The target is a glutathione S-transferase family protein from Hyphomicrobiales.

Target sequence: MLLIGVNRSPYTRRVAMTLNIYRIPFEQRQLSGFGNRAEVRASNPLGRIPALVLDSGETLIDSDAIVDHLDETYGGDRPLTPRSGADRRAVLKVAAMMMGACEKCLHAAYEGNHRPPEKVHQPWIDDCMAQAAALTSRLAEQPFFEVAEP

Starting minibinder sequence: MSKFLEDVLKEIEKAIKTSKSREELKKSIKKIFKKIIKRIDELYDKINENFDDSDDEFEDLFDLLFIIKILVGIAS

Modelled complex:
């Protein structure tokens, strides 16, 4: 399998981590977009990363769809995201909070890396990073792992 | 993949393989979760201290945040 995406992207990282946890061999190309392969551009019309090229040559796009496919195909009895019920809803809630924290970090990095130094809004960067940390703190307070019986 | 992350993944695998009950597994996963949160807090501090030179810290942070999802799935 070929993963197309950059390690600065939390969306690329969730796909890479899913592949690693399922022990699926893959190569990665850290290109921002289609790279040099016309067939990848033909099957990825939005030009979004990450993209995953399967051994069949099929290209999957959007990290949610990629992770869903990997869970379906390689998850067996215990996929990383449960297939149904309250357990699934709990995992999806955590995933949304974690991706939200990652997205705040991404917004901070874009501000710091894509503006001339004299135009960088440091208070915006600080606020984004503080929001990411706050989301993480809220997760640390959740009773997901409590073994509570009276 | 950082050394910390590799060690955490091995520790998770060991907990799954060696726990004899759901309660024992949850207890082990809770310990791993606390280690991850402590490391994430250290990564936030490092990023805030040296934002422009933090690419490796962001990568580690994203990976560890994803592992929290995995721990919740195991403990559910």
């Amino acid at each position: 399998m070929l993963l197309i995406g950059v390690n600065r992207s939390p969306y690329t990282r969730r796909v890479a981590m899913t592949l690693n946890i399922y022990r699926i061999p893959f190569e990665q190309r850290q290109l921002s977009g289609f790279g040099n392969r016309a067939e990848v551009r033909a099957s990825n019309p939005l030009g979004r990363i990450p993209a995953l090229v399967l051994d069949s040559g099929e290209t999957l796009i959007d990290s949610d769809a990629i992770v869903d496919h990997l869970d379906e195909t390689y998850g067996g009895d215990r996929p990383l995201t449960p297939r149904s019920g309250a357990d699934r809803r709990a995992v999806l809630k955590v995933a949304a909070m974690m991706m939200g924290a990652c997205e705040k970090c991404l917004h901070a990095a874009y501000e710091g890396n894509h503006r001339p130094p004299e135009k960088v809004h440091q208070p915006w960067i600080d606020d984004c990073m503080a929001q990411a940390a706050a989301l993480t703190s809220r997760l640390a307070e959740q009773p997901f792992f409590e073994v509570a019986e009276p | 993949m950082s050394k910390f992350l590799e060690d955490v993944l091995k520790e998770i695998e060991k907990a799954i393989k060696t726990s004899k009950s759901r309660e024992e597994l949850k207890k082990s996963i809770k310990k791993i979760f606390k280690k991850i949160i402590k490391r994430i807090d250290e990564l936030y501090d490092k990023i805030n201290e040296n934002f422009d030179d933090s690419d490796d810290e962001f990568e580690d942070l994203f990976d560890l945040l994803f592992i929290i999802k995995i721990l919740v799935g195991i403990a559910s």

All structures and effects on binding described here are computational predictions, not measurements.

## Step 1: L5A + Y44R

Once L5A + Y44R is introduced, the predicted interaction with the target weakens sharply. In the binder's second helix, Y44 lies against target M129, A132, A133 and T136, hydrogen bonding to T136 and the backbone of A132. Arginine retains only the contact with A133. In the first helix, shortening L5 removes its contact with target M17. Loss of the well-seated aromatic ring is a plausible main cause, although the mutations are not separated. The starting design remains the parent sequence.

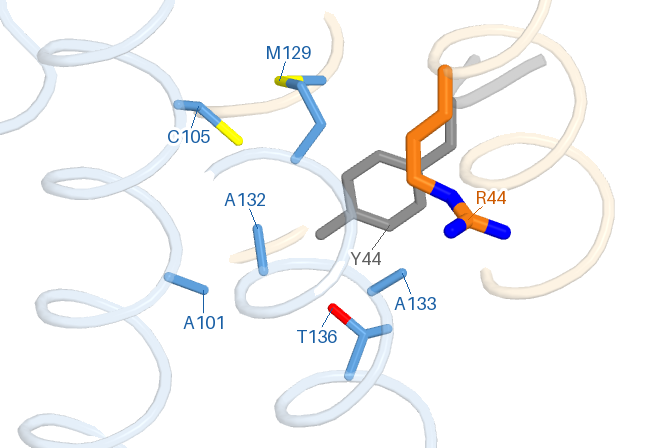
Y44R near target M129, A132, A133 and T136, with the old side chain in gray, the new one in orange and target residues in blue. Dashes in these pictures mark polar contacts in a single prediction; a bond that most other predictions lack is treated as absent in the text.

## Step 2: D41F + D55E

For D41F + D55E, the model predicts improved binding. D41, in the binder's second helix, has no stable partner, whereas phenylalanine rests against target T136 and S137. In the third helix, E55 still touches target R8 but lacks the salt bridge that aspartate makes. The added aromatic packing may outweigh that loss. Both mutations enter the parent sequence.

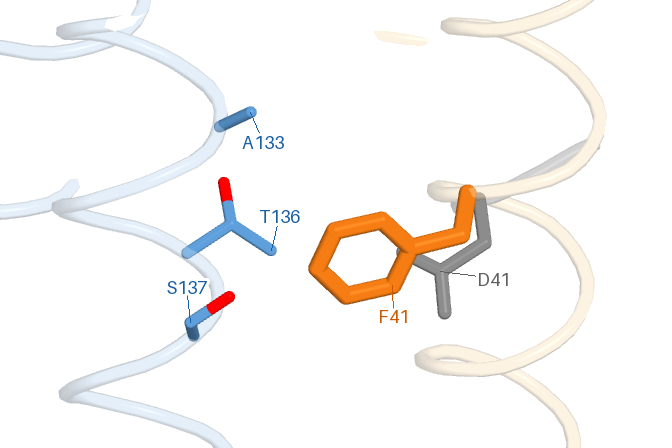
D41F beside target A133, T136 and S137.

## Step 3: F33Y + L71T

In the F33Y + L71T mutant, predicted binding is diminished. Binder F33, in the second helix, meets target A140 and F145. Tyrosine keeps F145 but trades A140 for L139 and F144, hydrogen bonding to the L139 backbone. In the third helix, T71 only grazes target F145, against which leucine sits. The new hydrogen bond apparently does not repay the lost nonpolar contact, and neither mutation is kept.

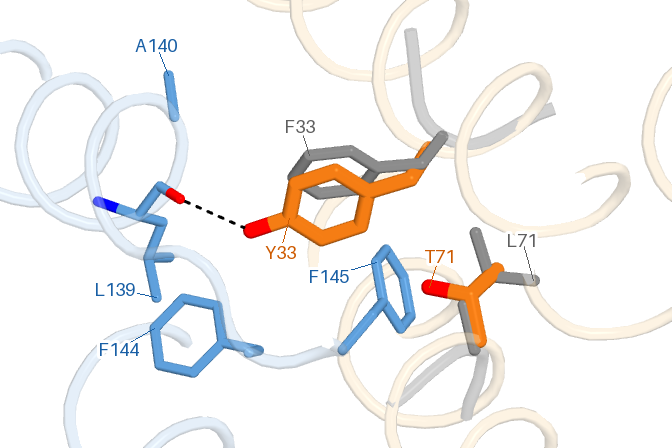
F33Y + L71T with target L139, A140, F144 and F145.

## Step 4: F62Y + S76A

What F62Y + S76A does, in essence, is leave predicted binding as it was. In the binder's third helix, tyrosine preserves the contacts of F62 with target P10, R13, C102 and C105, losing that with L106. The terminal A76 stays against target D87 and also reaches F144, while binder K30 loses its salt bridge to target E146. These small exchanges seem to balance, and the parent sequence stands.

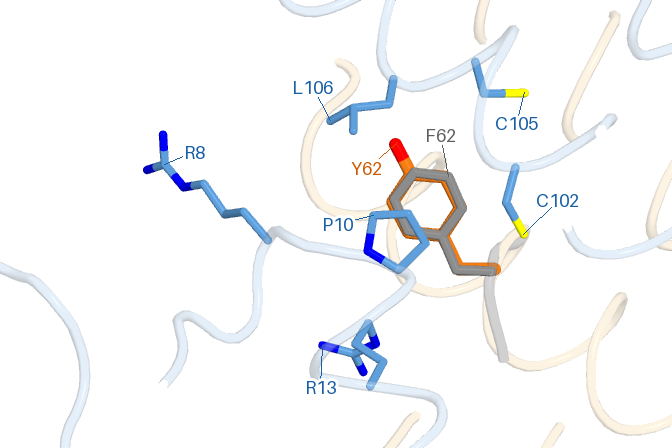
F62Y among target P10, R13, C102, C105 and L106.

## Step 5: F62Y + V72Q

Once F62Y + V72Q is introduced, the modelled interaction persists essentially unaltered. Binder Y62 again occupies the phenylalanine site without touching target L106. Further along the third helix, Q72 keeps the contacts of valine with target V94 and F144 and exchanges F145 for V91. The methylene groups of glutamine may supply enough nonpolar surface here. The pair is not carried forward.

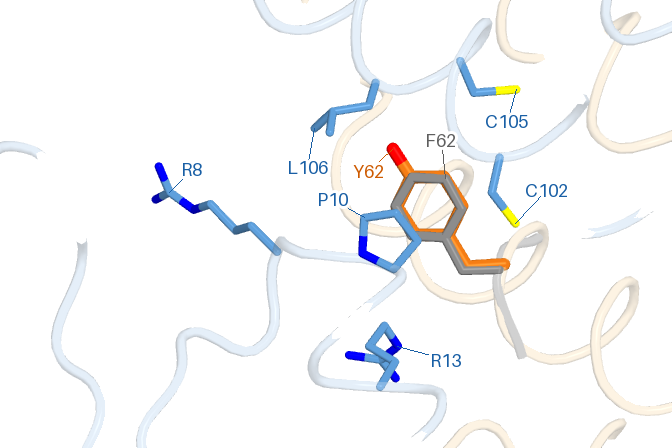
F62Y with target R8, P10, R13, C102, C105 and L106.

## Step 6: E23S + L71D

The model output for E23S + L71D is impaired binding. Binder position 23, in the second helix, contributes little: glutamate has no lasting contact, and serine just brushes target V147. D71 still meets target F145, but offers the ring a carboxylate in place of leucine's hydrocarbon. The cost of shielding that charge from water is a likely explanation. The parent sequence is retained.

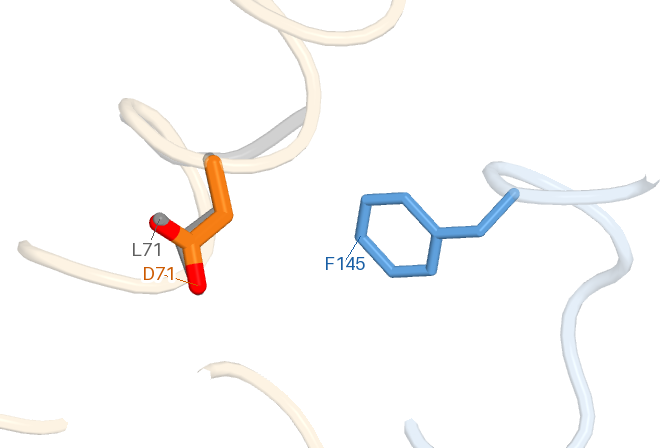
L71D next to target F145.

## Step 7: E23S + D52F

In the E23S + D52F mutant, predicted binding is preserved. Binder S23 again only skims target V147. In the loop between the second and third helices, D52 scarcely reaches target G112, whereas phenylalanine lies against both G112 and V120. The contacts do not explain why this extra packing brings no clear benefit, and neither mutation is adopted.

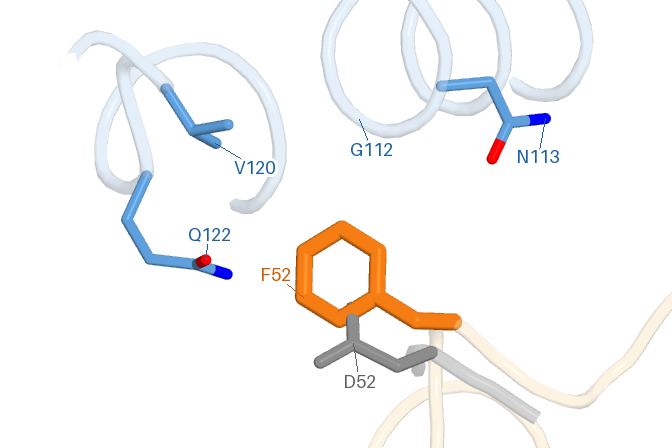
D52F near target G112, N113, V120 and Q122.

## Step 8: F41D + K69N

The net effect of F41D + K69N is to reduce predicted binding. Restoring aspartate at binder position 41 removes the packing against target T136 and S137. In the third helix, K69 hydrogen bonds to target T81 and lies along V91 and A95; the shorter asparagine instead bonds to the V91 backbone and touches V94, A95 and M98. The result fits a useful role for F41, though K69N may share responsibility. Both mutations are discarded.

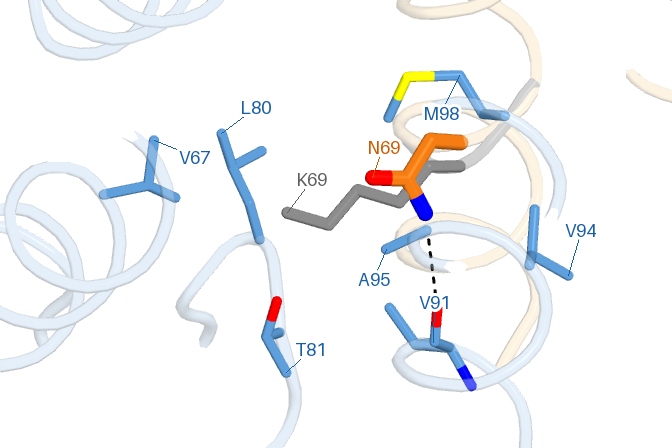
K69N among target T81, V91, V94, A95 and M98.

## Step 9: K30I + I37E

Once K30I + I37E is introduced into the binder's second helix, the computed interaction weakens. I30 maintains contact with target F145 but cannot form lysine's salt bridge to E146. E37 hardly reaches target A140, on which isoleucine rests, and binder I29 and L71 both lose contact with target F145. The pair probably costs both electrostatic attraction and hydrophobic fit. The parent sequence is unchanged.

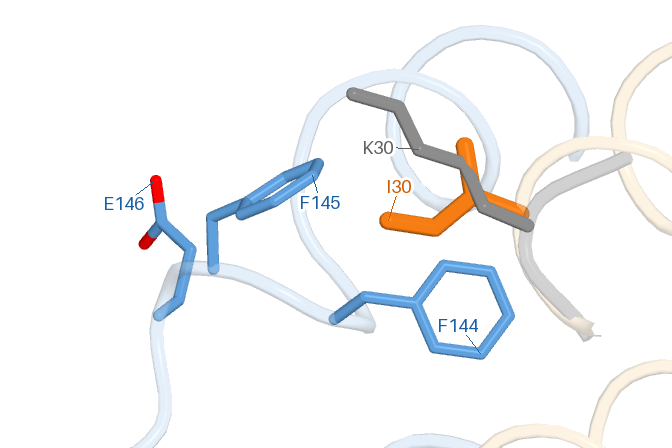
K30I beside target F144, F145 and E146.

## Step 10: F33W + F62E

For F33W + F62E, the model returns impaired binding. Binder W33 keeps the contacts of phenylalanine with target A140 and F145. E62 stays near target P10 and forms a salt bridge to R13, but gives up C102, C105 and L106. Binder E59 meanwhile loses its own bridge to target R13, so aromatic packing appears to be sacrificed for an ion pair that merely replaces another. Neither mutation is retained.

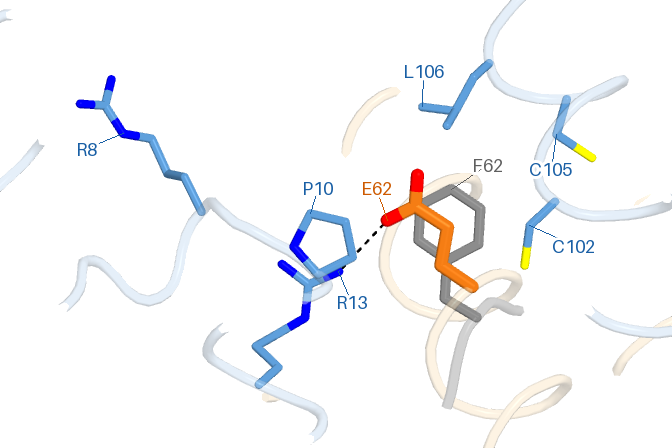
F62E among target P10, R13, C102, C105 and L106.

## Step 11: E55L + K69G

The E55L + K69G mutant shows diminished binding in the prediction. Binder L55 loses the contact that glutamate makes with target R8. G69, lacking a side chain, forfeits the hydrogen bond to target T81 and the packing against V91 and A95, leaving only glancing contacts. Glycine may also destabilize the third helix. Either mutation could contribute, and the parent sequence stays as it is.

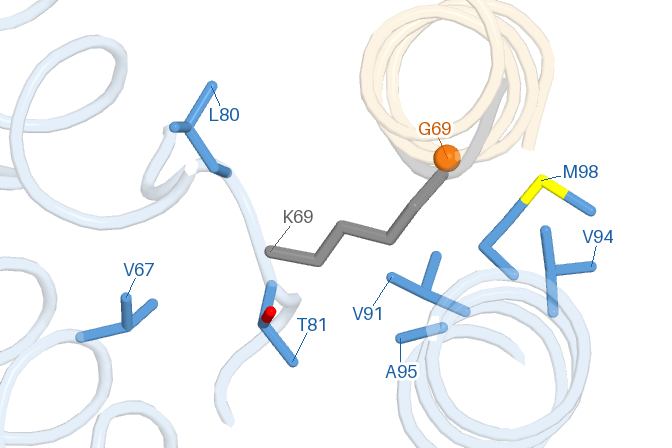
K69G with target T81, V91, V94, A95 and M98.

## Step 12: E23Q + D56N

What E23Q + D56N does is leave modelled binding much as it was. Binder Q23 gains a contact with target V147, while position 56, in the third helix, has no stable partner as either aspartate or asparagine. Both negative charges therefore seem dispensable for the interface. The mutations are not carried forward.

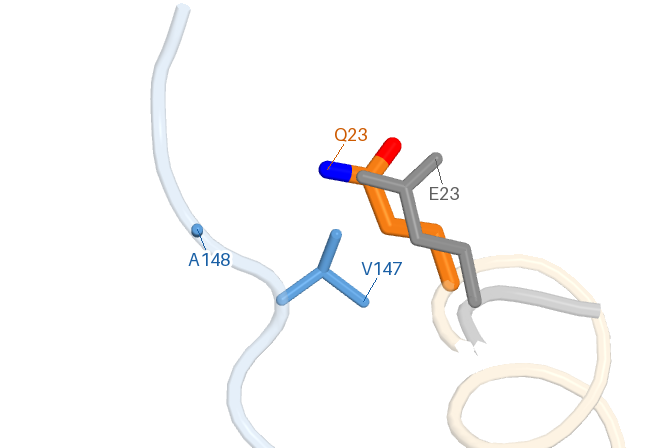
E23Q near target V147 and A148.

## Step 13: L5M + R22N

With L5M + R22N introduced, the predicted interaction persists at about the same strength. Binder M5 settles against target M17, which leucine only grazes in the parent sequence. In the second helix, R22N removes a positive charge close to target R78. Both look chemically helpful, but the backbone of binder G73 loses its hydrogen bond to target R78, perhaps offsetting them. The parent sequence stands.

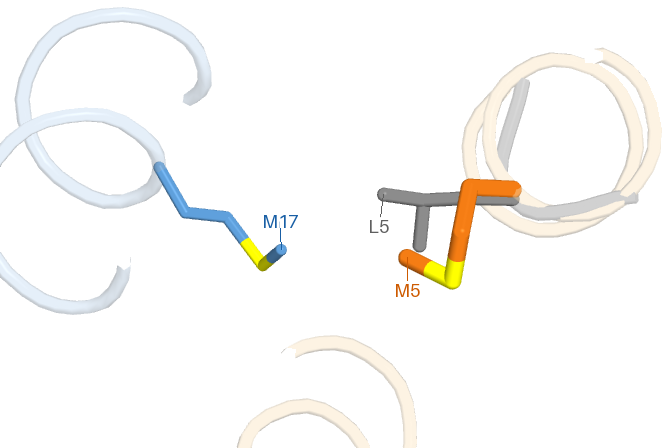
L5M beside target M17.

## Step 14: F62Y + I70V

The model output for F62Y + I70V is improved binding. Binder Y62 once more keeps target P10, R13, C102 and C105 while releasing L106. At position 70 in the third helix, the smaller valine touches target L80 where isoleucine touches I21, and binder K27 gains a contact with target V147. Since F62Y is neutral alongside its earlier partners, the gain may come from I70V or from the combination. Both mutations join the parent sequence.

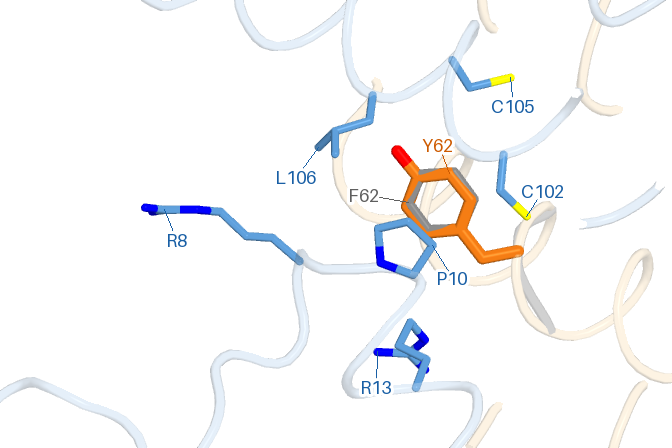
F62Y surrounded by target P10, R13, C102, C105 and L106.

## Step 15: F41H + F66L

In the F41H + F66L mutant, computed binding is diminished. The smaller, more polar H41 of the binder keeps target T136 but loses S137. In the third helix, L66 retains the contacts of phenylalanine with target R14, M17 and M98 and adds R13. Elsewhere, the salt bridge between binder E13 and target R23 disappears. Smaller side chains may fill these sites less completely, although the contacts single out neither mutation. Both are dropped.

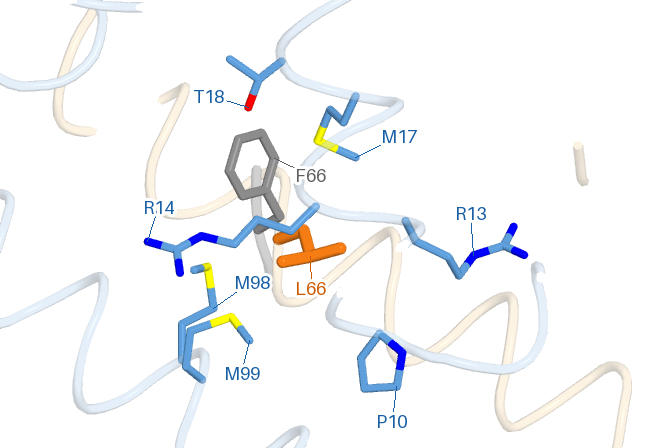
F66L among target R13, R14, M17 and M98.

## Step 16: E23K + F33K

What E23K + F33K does, overall, is reduce predicted binding. Binder K23 loses the contact that glutamate now makes with target V147 and only brushes E149. K33 remains against target A140 and F145 and hydrogen bonds to the backbones of L139 and A140. As with tyrosine at this position, new hydrogen bonds come with no net gain, suggesting that the site prefers a nonpolar ring. The parent sequence is kept.

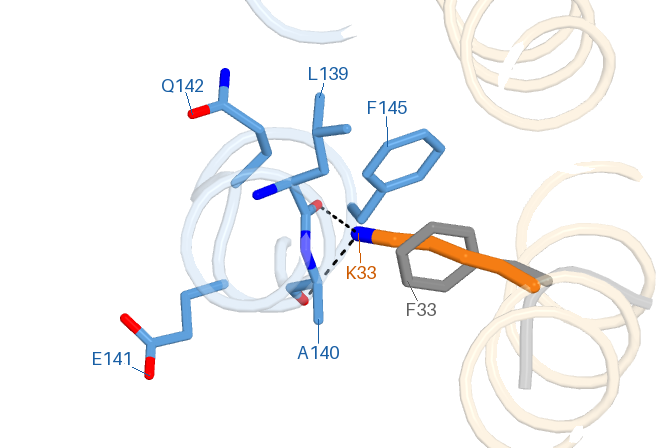
F33K with target L139, A140 and F145.

## The final design and the target's preferences

The best predicted design arises at step 14 and differs from the start by D41F + D55E + F62Y + I70V.

Final sequence: MSKFLEDVLKEIEKAIKTSKSREELKKSIKKIFKKIIKRIFELYDKINENFDDSEDEFEDLYDLLFIIKVLVGIAS

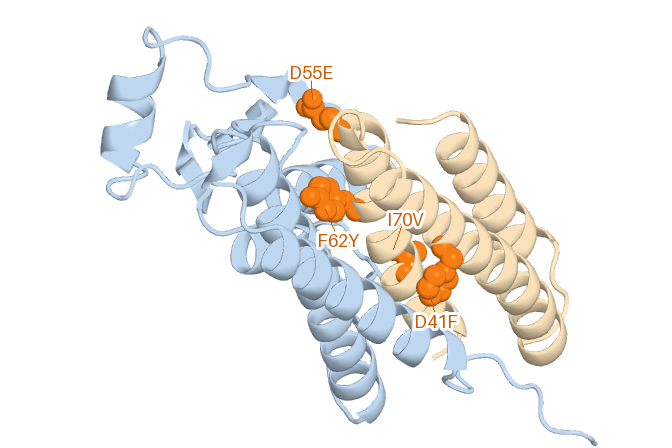
The final complex, with the target in pale blue, the binder in pale orange and the side chains of D41F + D55E + F62Y + I70V as orange spheres.

The predictions favor a largely hydrophobic interface carried by the binder's second and third helices, although paired mutations make each positional preference an inference. On the second helix, they favor tyrosine at 44, which combines packing and hydrogen bonding around target A132 and T136, and phenylalanine at 41, against target T136 and S137. The target patch around A140 and F145 appears best served by nonpolar side chains at binder positions 33, 37 and 71, with binder K30 pairing with target E146 alongside.

On the third helix, the predictions favor an aromatic ring at 62, facing target P10, R13, C102 and C105, and phenylalanine at 66, against target R14, M17 and M98. Lysine at 69 has the length to reach target T81, valine suits position 70 in combination with binder Y62, and acids at 59 and 63 complement target R13. Substitutions at binder positions 22, 52, 56, 72 and 76 are tolerated in the pairs examined, without clear gain.

The changes to avoid, on these predictions, are charged or more polar replacements at binder positions 33, 37, 41 and 71, a charge in place of the ring at 44 or 62, and shortening of K69. A new hydrogen bond or salt bridge is not expected to help when it comes at the expense of established hydrophobic packing.